# Fitting a helical minibinder against an acetyltransferase's strands

A tyrosine sat among the strands of this site, offering a binder both an aromatic ring to lean on and a hydroxyl group for hydrogen bonding. It belonged to the target, a putative beta-lysine N-acetyltransferase from Clostridium grantii. The structures and binding outcomes described here were all computed, and none was measured.

Target sequence: MCEVYKKVFETYHFPIFNEDYIEKTMNQNLIYFSIKNKEKIVSLSSTEMDYTSKSVEMTDFATLSEYRGKGFSVFLLNKMEEEMRQKNFHVAYTIARAVSYGMNITFSKLNYKYAGTLINNTNISGDLESMNVWYKILD

Starting minibinder, 79 residues: SSRRSRAERRLRLAIAALMRIKQKLVERHRRALEERFGEEGKDEEEERRRTRQFRQQLAQIMLRMLSNLIEEFLEELED

Structure prediction before any mutation:
Amino acid sequence: MCEVYKKVFETYHFPIFNEDYIEKTMNQNLIYFSIKNKEKIVSLSSTEMDYTSKSVEMTDFATLSEYRGKGFSVFLLNKMEEEMRQKNFHVAYTIARAVSYGMNITFSKLNYKYAGTLINNTNISGDLESMNVWYKILD
Amino acid sequence: SSRRSRAERRLRLAIAALMRIKQKLVERHRRALEERFGEEGKDEEEERRRTRQFRQQLAQIMLRMLSNLIEEFLEELED
């Protein structure tokens, strides 16, 4: 997790794992969120902020395979939304691979609206992937 | 009157945010085209086809988001 700019860490207590916590790292337009079990990062994500429009991309979600199915992405997205509301961001969105059931379910569970699909629009690993666009108005 | 003013302010801010999301999608598309076609300098027909497809998809996405915002705005104004 190298940063172009400076990092800022905050620690959150996560009740399901007594020693787990949410840590965030901040630079000019990016905040990383992570869940640690002891010293090991088991789930992470980031907010990519646009301060001019007050819009934010909720992105870079990854959870270690043995820690999937525990609601960590939903928990992270909730905390990311809280942080963005405190910073007066108005719109959150994501561009998620259409075949990623976990990511699309996560955003649906937090009441993001489906805006549409970019069919075969991203070149990943030599193949074009379709991407779903989800968005939410933050009040 | 203050209810209308708050609703109009929220709508304007949301539209500005959606326009930035549009810019991000356009930039993402340009990068994808450069990665796919820029170094090889080939297949201008396929590049044009993908740009037309992207423009159609972008228009549908923007219309859907704007329509939802307008509906929410009109609902806020109804008593």

That tyrosine was the target's Tyr135. The binder's second helix ran over it and the target's 113–120 stretch, while the first helix lay across the target's Val91, Tyr93 and Ile95 and reached its acidic Glu48 and Glu57. Every change below was made in the binder. Each variant was built from, and compared with, the working design, meaning the best one up to that point.

## The inner faces of the helices

Gln53→His + Gln57→Arg + Arg64→His was predicted to bind worse. Gln57 had rested on the target's Leu118 and Ile119 and hydrogen-bonded to the Ile119 backbone, whereas arginine bonded to the target's Thr117 backbone instead. His64 lost a hydrogen bond to the target's Tyr114 backbone, and His53 found no lasting partner. Any of these shifts could have contributed.

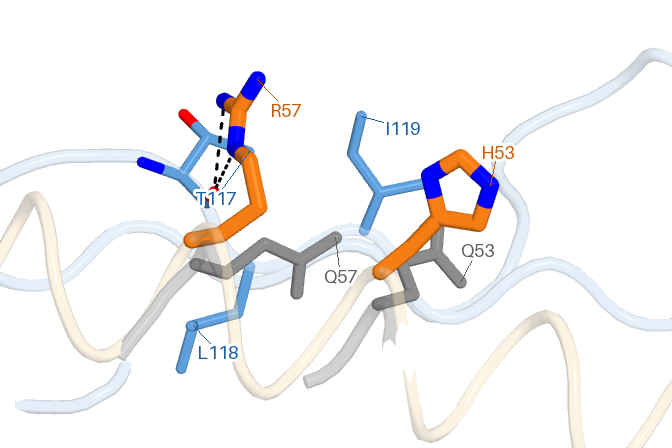
Gln57→Arg and Gln53→His, with old side chains in gray, new ones in orange and the target's Thr117, Leu118 and Ile119 in blue. The close-ups each come from a single predicted structure, whose polar contacts are dashed; the text goes by what most predictions agree on, which may be fewer bonds.

With Leu18→Thr + Arg20→Tyr + Met65→Phe, predicted binding was far worse. Met65 had touched the target's Ala115 and Tyr135, but the stiffer phenylalanine kept only Tyr135. Tyr20 stayed on the target's Ser53 and added Asp50. Position 18 had no steady target contact either way, so any effect there was presumably indirect.

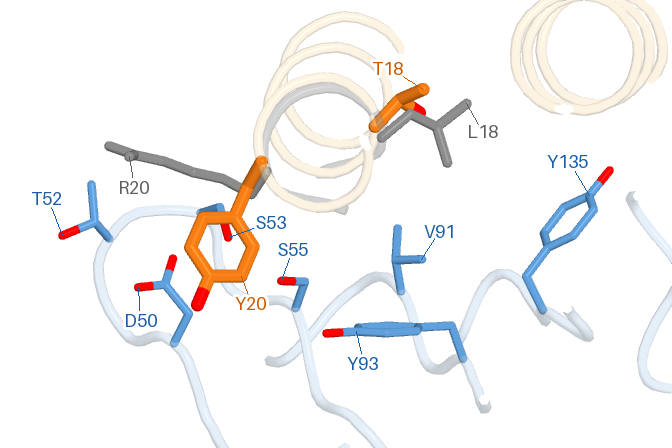
Arg20→Tyr and Leu18→Thr, shown with the target's Asp50, Ser53 and Tyr93.

The variant Ala14→Glu + Ala17→Arg + Arg28→Met was predicted to bind worse. Glu14 met the target's Ile137, and Met28 preserved the contact with its Ile95. Arg17 reached beyond the target's Val91 to His90 and the Ser53 backbone, while the binder's Leu13 came off His90. The long arginine may have displaced its neighbor.

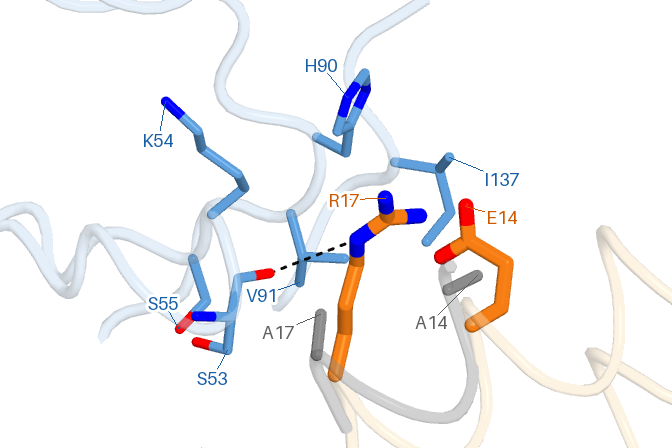
Ala17→Arg and Ala14→Glu beside the target's Ser53, His90, Val91 and Ile137.

Leu13→Val + Lys24→Glu + Met65→Lys gave far worse predicted binding, and the binder could not be placed reliably. Lys24 had formed salt bridges with the target's Glu48 and Glu57, which would be expected to repel a glutamate. The variant also put a charge where Met65 had packed and shortened the side chain facing the target's His90, so the cause remained unresolved.

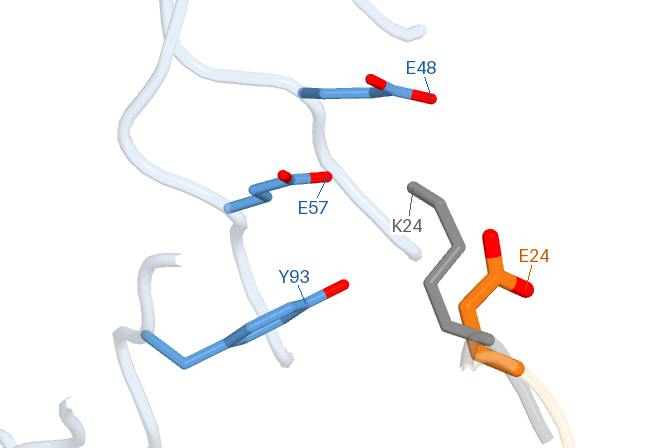
Lys24→Glu laid onto the earlier design's pose, with the target's Glu48, Glu57 and Tyr93.

Ala17→Asn + Lys24→Gly + Arg28→Ile was predicted to bind far worse, again without a trustworthy arrangement of the complex. Glycine could not supply the lysine's salt bridges, and it tends to loosen helices. The other changes altered side chains that had rested on the target's Val91 and Ile95, and may have added to the loss.

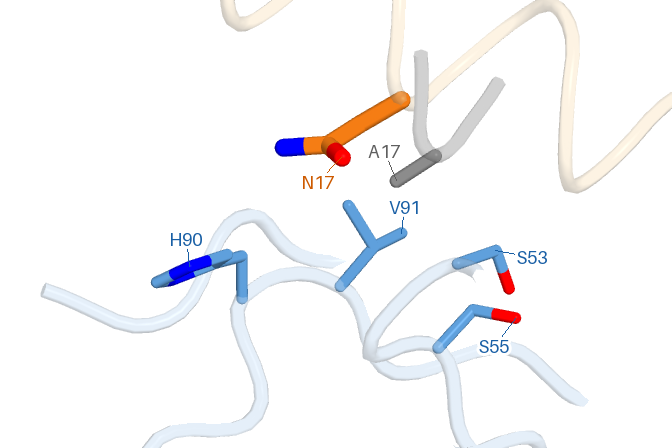
Ala17→Asn with the target's Ser53, Ser55, His90 and Val91.

## The second helix, from the target's Tyr135 to Leu118

Asn68→Asp left predicted binding about the same. Aspartate, which closely matches asparagine in shape, kept the hydrogen bond to the target's Tyr135 and also packed against that residue. The new charge brought no evident advantage, and Asn68 stayed.

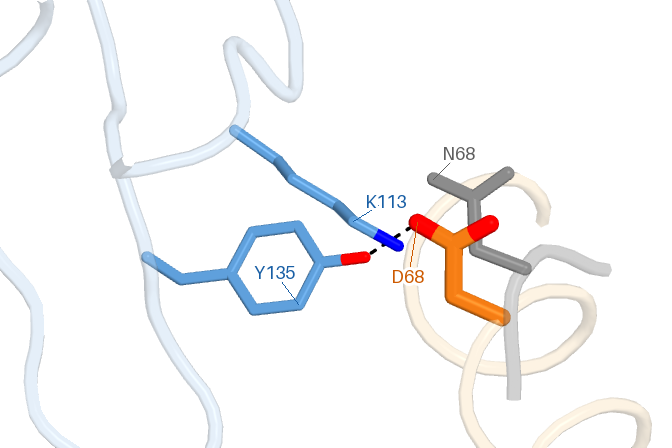
Asn68→Asp next to the target's Lys113 and Tyr135.

Arg64→Val made little difference to predicted binding and was not kept. Arginine had lain against the target's Tyr114 and Ala115 and hydrogen-bonded to the Tyr114 backbone, while valine only grazed this area. Those contacts, convincing as they looked, apparently contributed little on balance.

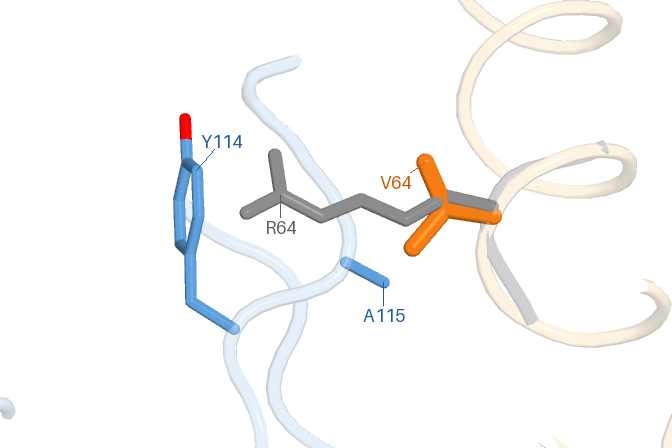
Arg64→Val alongside the target's Tyr114 and Ala115.

The design with Phe54→Arg was predicted to bind worse. Arginine still touched the target's Leu118 and added a hydrogen bond to its Ile119 backbone, and the binder's Lys24 gained one to the target's Tyr93. Probably an aromatic ring covered the hydrophobic leucine better than a flexible, charged side chain could, and the new bonds did not compensate.

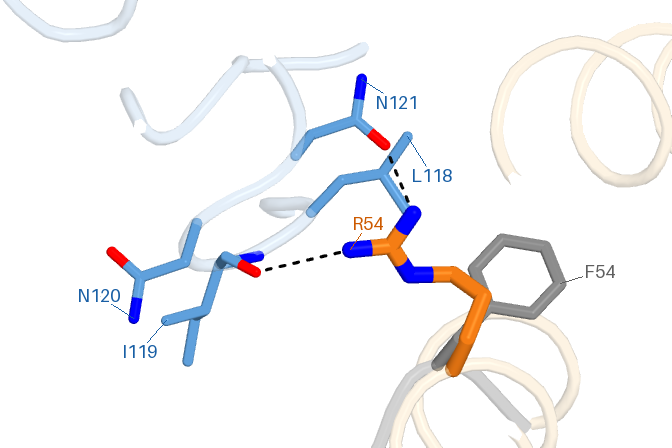
Phe54→Arg with the target's Leu118, Ile119, Asn120 and Asn121.

## Around the target's Val91, Tyr93 and Leu118

For Ile21→Gly + His29→Tyr + Gln57→Thr, the prediction was far worse binding, with no dependable placement of the binder. Glycine removed the side chain that had covered the target's Tyr93. His29 had hydrogen-bonded to the target's Asn121, and Gln57 to its Ile119 backbone, so both helices were disturbed at once.

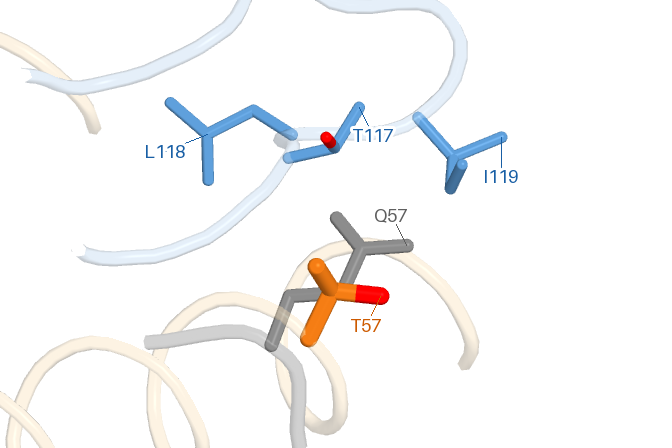
Gln57→Thr with the target's Thr117, Leu118 and Ile119.

Arg20→Tyr + Ala32→Asp + Ile61→Thr was predicted to bind far worse. Thr61 stayed over the target's Ala115 and Gly116 but traded Leu118 for Val133. Tyr20 spread from the target's Ser53 onto Asp50 and Tyr93, and Asp32 made no lasting contact. Reduced hydrophobic cover at position 61 was a plausible cause, although Tyr20 had now appeared in two large declines.

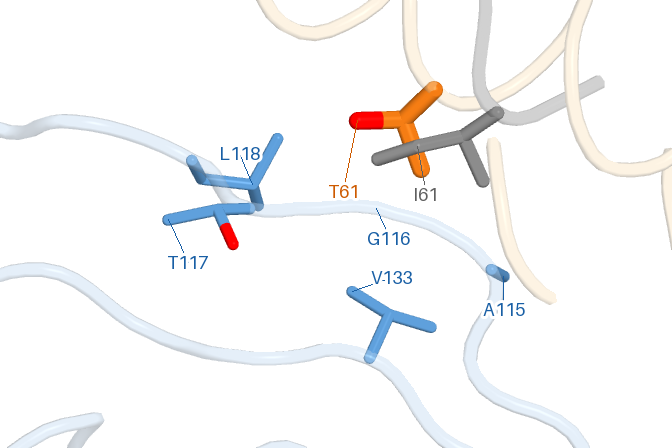
Ile61→Thr among the target's Ala115, Gly116, Leu118 and Val133.

On its own, Ala17→Leu made predicted binding worse. Leucine retained alanine's contact with the target's Val91 and extended to Tyr93, while the binder's Arg10 gained a salt bridge to the target's Asp139. These gains did not explain the result. One inference was that the helix needed a small residue here to sit close to the strands.

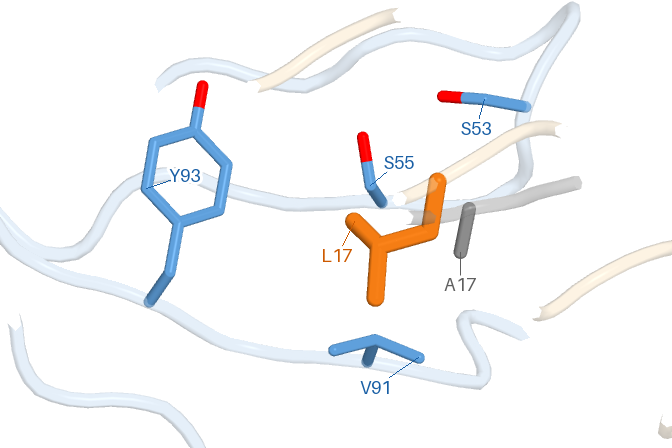
Ala17→Leu near the target's Ser53, Ser55, Val91 and Tyr93.

## The target's 117–128 stretch and nearby Ile95

Arg50→Tyr + Gln57→Asp + Glu72→Gln was predicted to bind better and became the working design. Arg50 had hydrogen-bonded to the target's Asn120 backbone; tyrosine bonded to the Asn121 backbone and packed against Asn121 and Leu128. Asp57 preserved glutamine's contacts and added the target's Thr117.

Closer packing along this stretch may have outweighed the loss of salt bridges from the binder's position 72 to the target's Lys113 and from the binder's Lys24 to the target's Glu57. No single change could be credited.

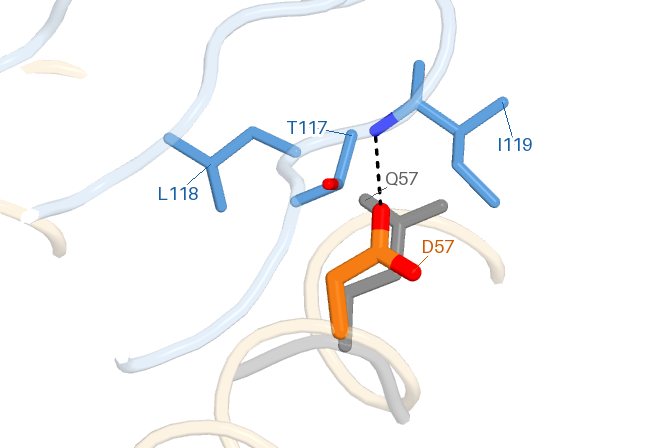
Gln57→Asp against the target's Thr117, Leu118 and Ile119.

Predicted binding with Lys24→Leu + Leu25→Tyr + Arg36→Val was far worse. Tyr25 added the target's Tyr93 and Val133 to an existing contact with Ile95, and Val36 remained on the target's Leu128. Leu24 only brushed the target's Tyr93, as did Lys24 in this working design. The contacts offered no clear explanation, though lost positive charge or added bulk may have mattered.

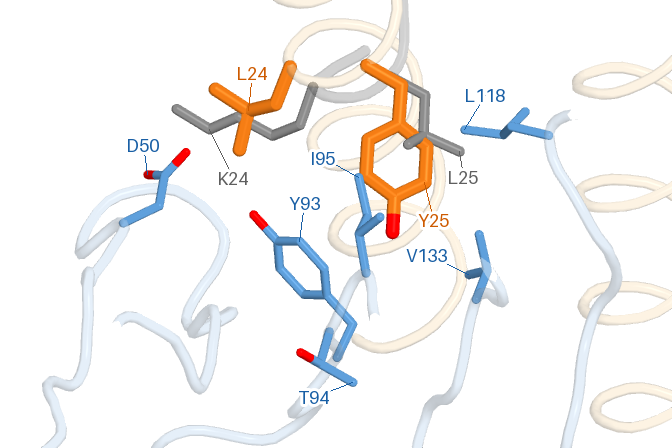
Leu25→Tyr and Lys24→Leu with the target's Tyr93, Ile95 and Val133.

## Near the target's Tyr135 and Ile137

Leu69→Phe was predicted to bind better and was carried forward. Leucine had touched the target's Ile137, whereas phenylalanine reached both Ile137 and Tyr135, suggesting that the ring filled this hydrophobic patch more completely. On the first helix, Arg10 gained packing and a backbone hydrogen bond with the target's His90, and Leu13 met the target's Lys54.

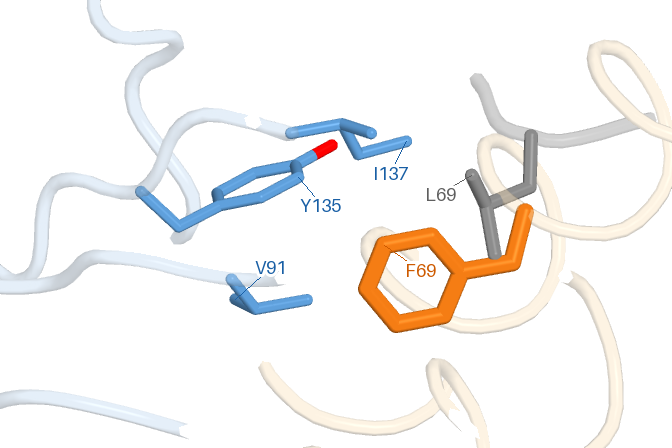
Leu69→Phe beside the target's Val91, Tyr135 and Ile137.

Ala14→Arg + Ala17→Gly + Ala32→Ser came out about level in predicted binding and was not adopted. Arg14 packed against the target's Val91 and Ile137 and formed a salt bridge with its Asp139, while Ser32 bonded to the target's Asn121 backbone. However, Gly17 lost the Val91 contact, and the newly acquired contacts of the binder's Arg10 and Leu13 disappeared. Gains and losses may have canceled.

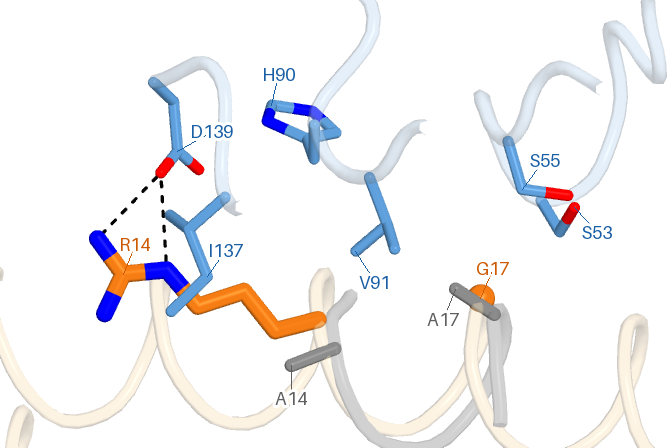
Ala14→Arg and Ala17→Gly with the target's Ser53, Val91, Ile137 and Asp139.

## Along the target's 114–119 stretch

Leu25→Val + Phe54→Leu + Arg64→Glu was predicted to bind about as well as the working design, which stayed in place. Val25 moved from the target's Ile95 and Val133 to Leu118, which Leu54 now only skimmed. Glu64 still touched the target's Ala115 but lost the hydrogen bond to its backbone. Valine may have replaced some of the hydrophobic cover that Phe54 had provided.

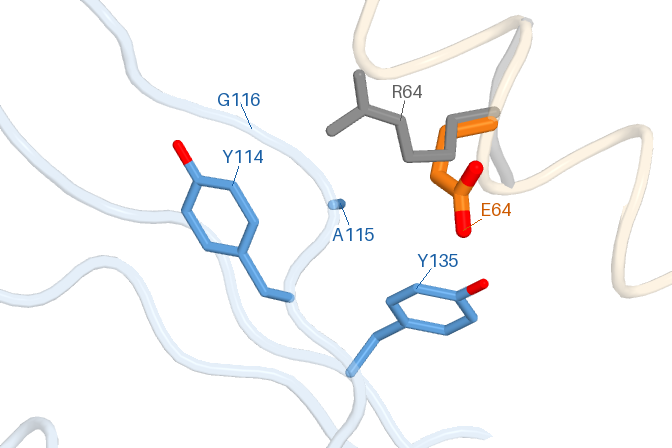
Arg64→Glu near the target's Tyr114, Ala115, Gly116 and Tyr135.

With Ala14→Met + Ala17→Val + Asp57→Glu, the design was predicted to bind far worse. Met14 made only glancing contacts. Glu57 kept the bond to the target's Ile119 backbone but shifted its packing from Thr117 to Ile119. Val17 met the target's Ser53 and Ser55 as well as Val91, while the binder's Arg10 and Leu13 left the target's His90 and Lys54, respectively. Crowding at position 17 would fit the earlier variants, but was not isolated here.

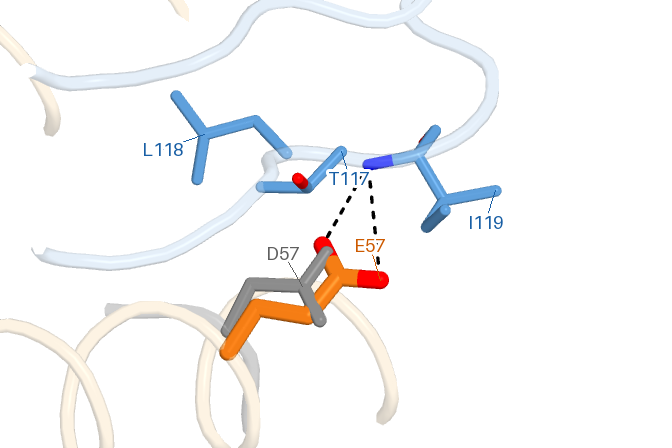
Asp57→Glu with the target's Thr117, Leu118 and Ile119.

## The interface as a whole

The best design carried Arg50→Tyr + Gln57→Asp + Leu69→Phe + Glu72→Gln. It was predicted to bind far better than the starting design, with a confidently modelled interface.

Final sequence: SSRRSRAERRLRLAIAALMRIKQKLVERHRRALEERFGEEGKDEEEERRYTRQFRQDLAQIMLRMLSNFIEQFLEELED

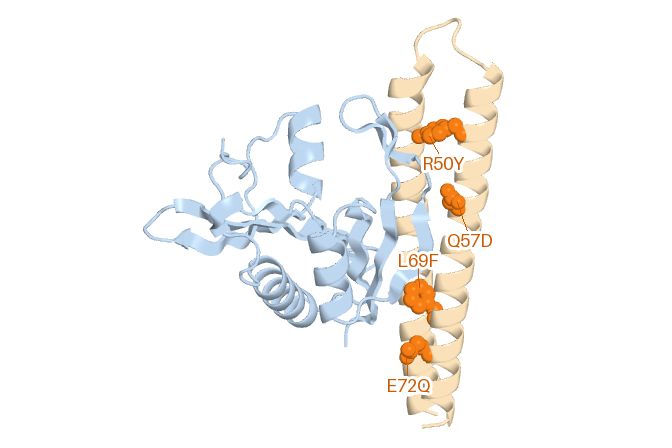
The whole final complex, with the target in pale blue, the binder in pale orange and side chains that differ from the start as orange spheres.

On the binder's second helix, the predictions favored hydrophobic cover for the target's strands. The clearest case was Phe69 against the target's Tyr135 and Ile137. Position 54, over the target's Leu118, suited a nonpolar side chain better than arginine. Ile61 and Met65 completed this face and were replaced only in combinations that fared far worse. Tyr50 and Asp57, which paired packing with hydrogen bonds to the target's backbone, were favored as a set with Gln72. Position 64 tolerated valine or, in combination, glutamate, and position 68 accepted either asparagine or aspartate.

On the first helix, the predictions favored a small residue at position 17, opposite the target's Val91, since every variant with something larger than alanine there did worse. They also supported keeping hydrophobic Ile21 on the target's Tyr93, and positive Arg20 and Lys24 facing the target's Asp50, Glu48 and Glu57, although that evidence came only from combined changes. The main things to avoid were bulk at position 17, loss of those positive charges, and polar or charged replacements at positions 54, 61 and 65, even where they offered new contacts.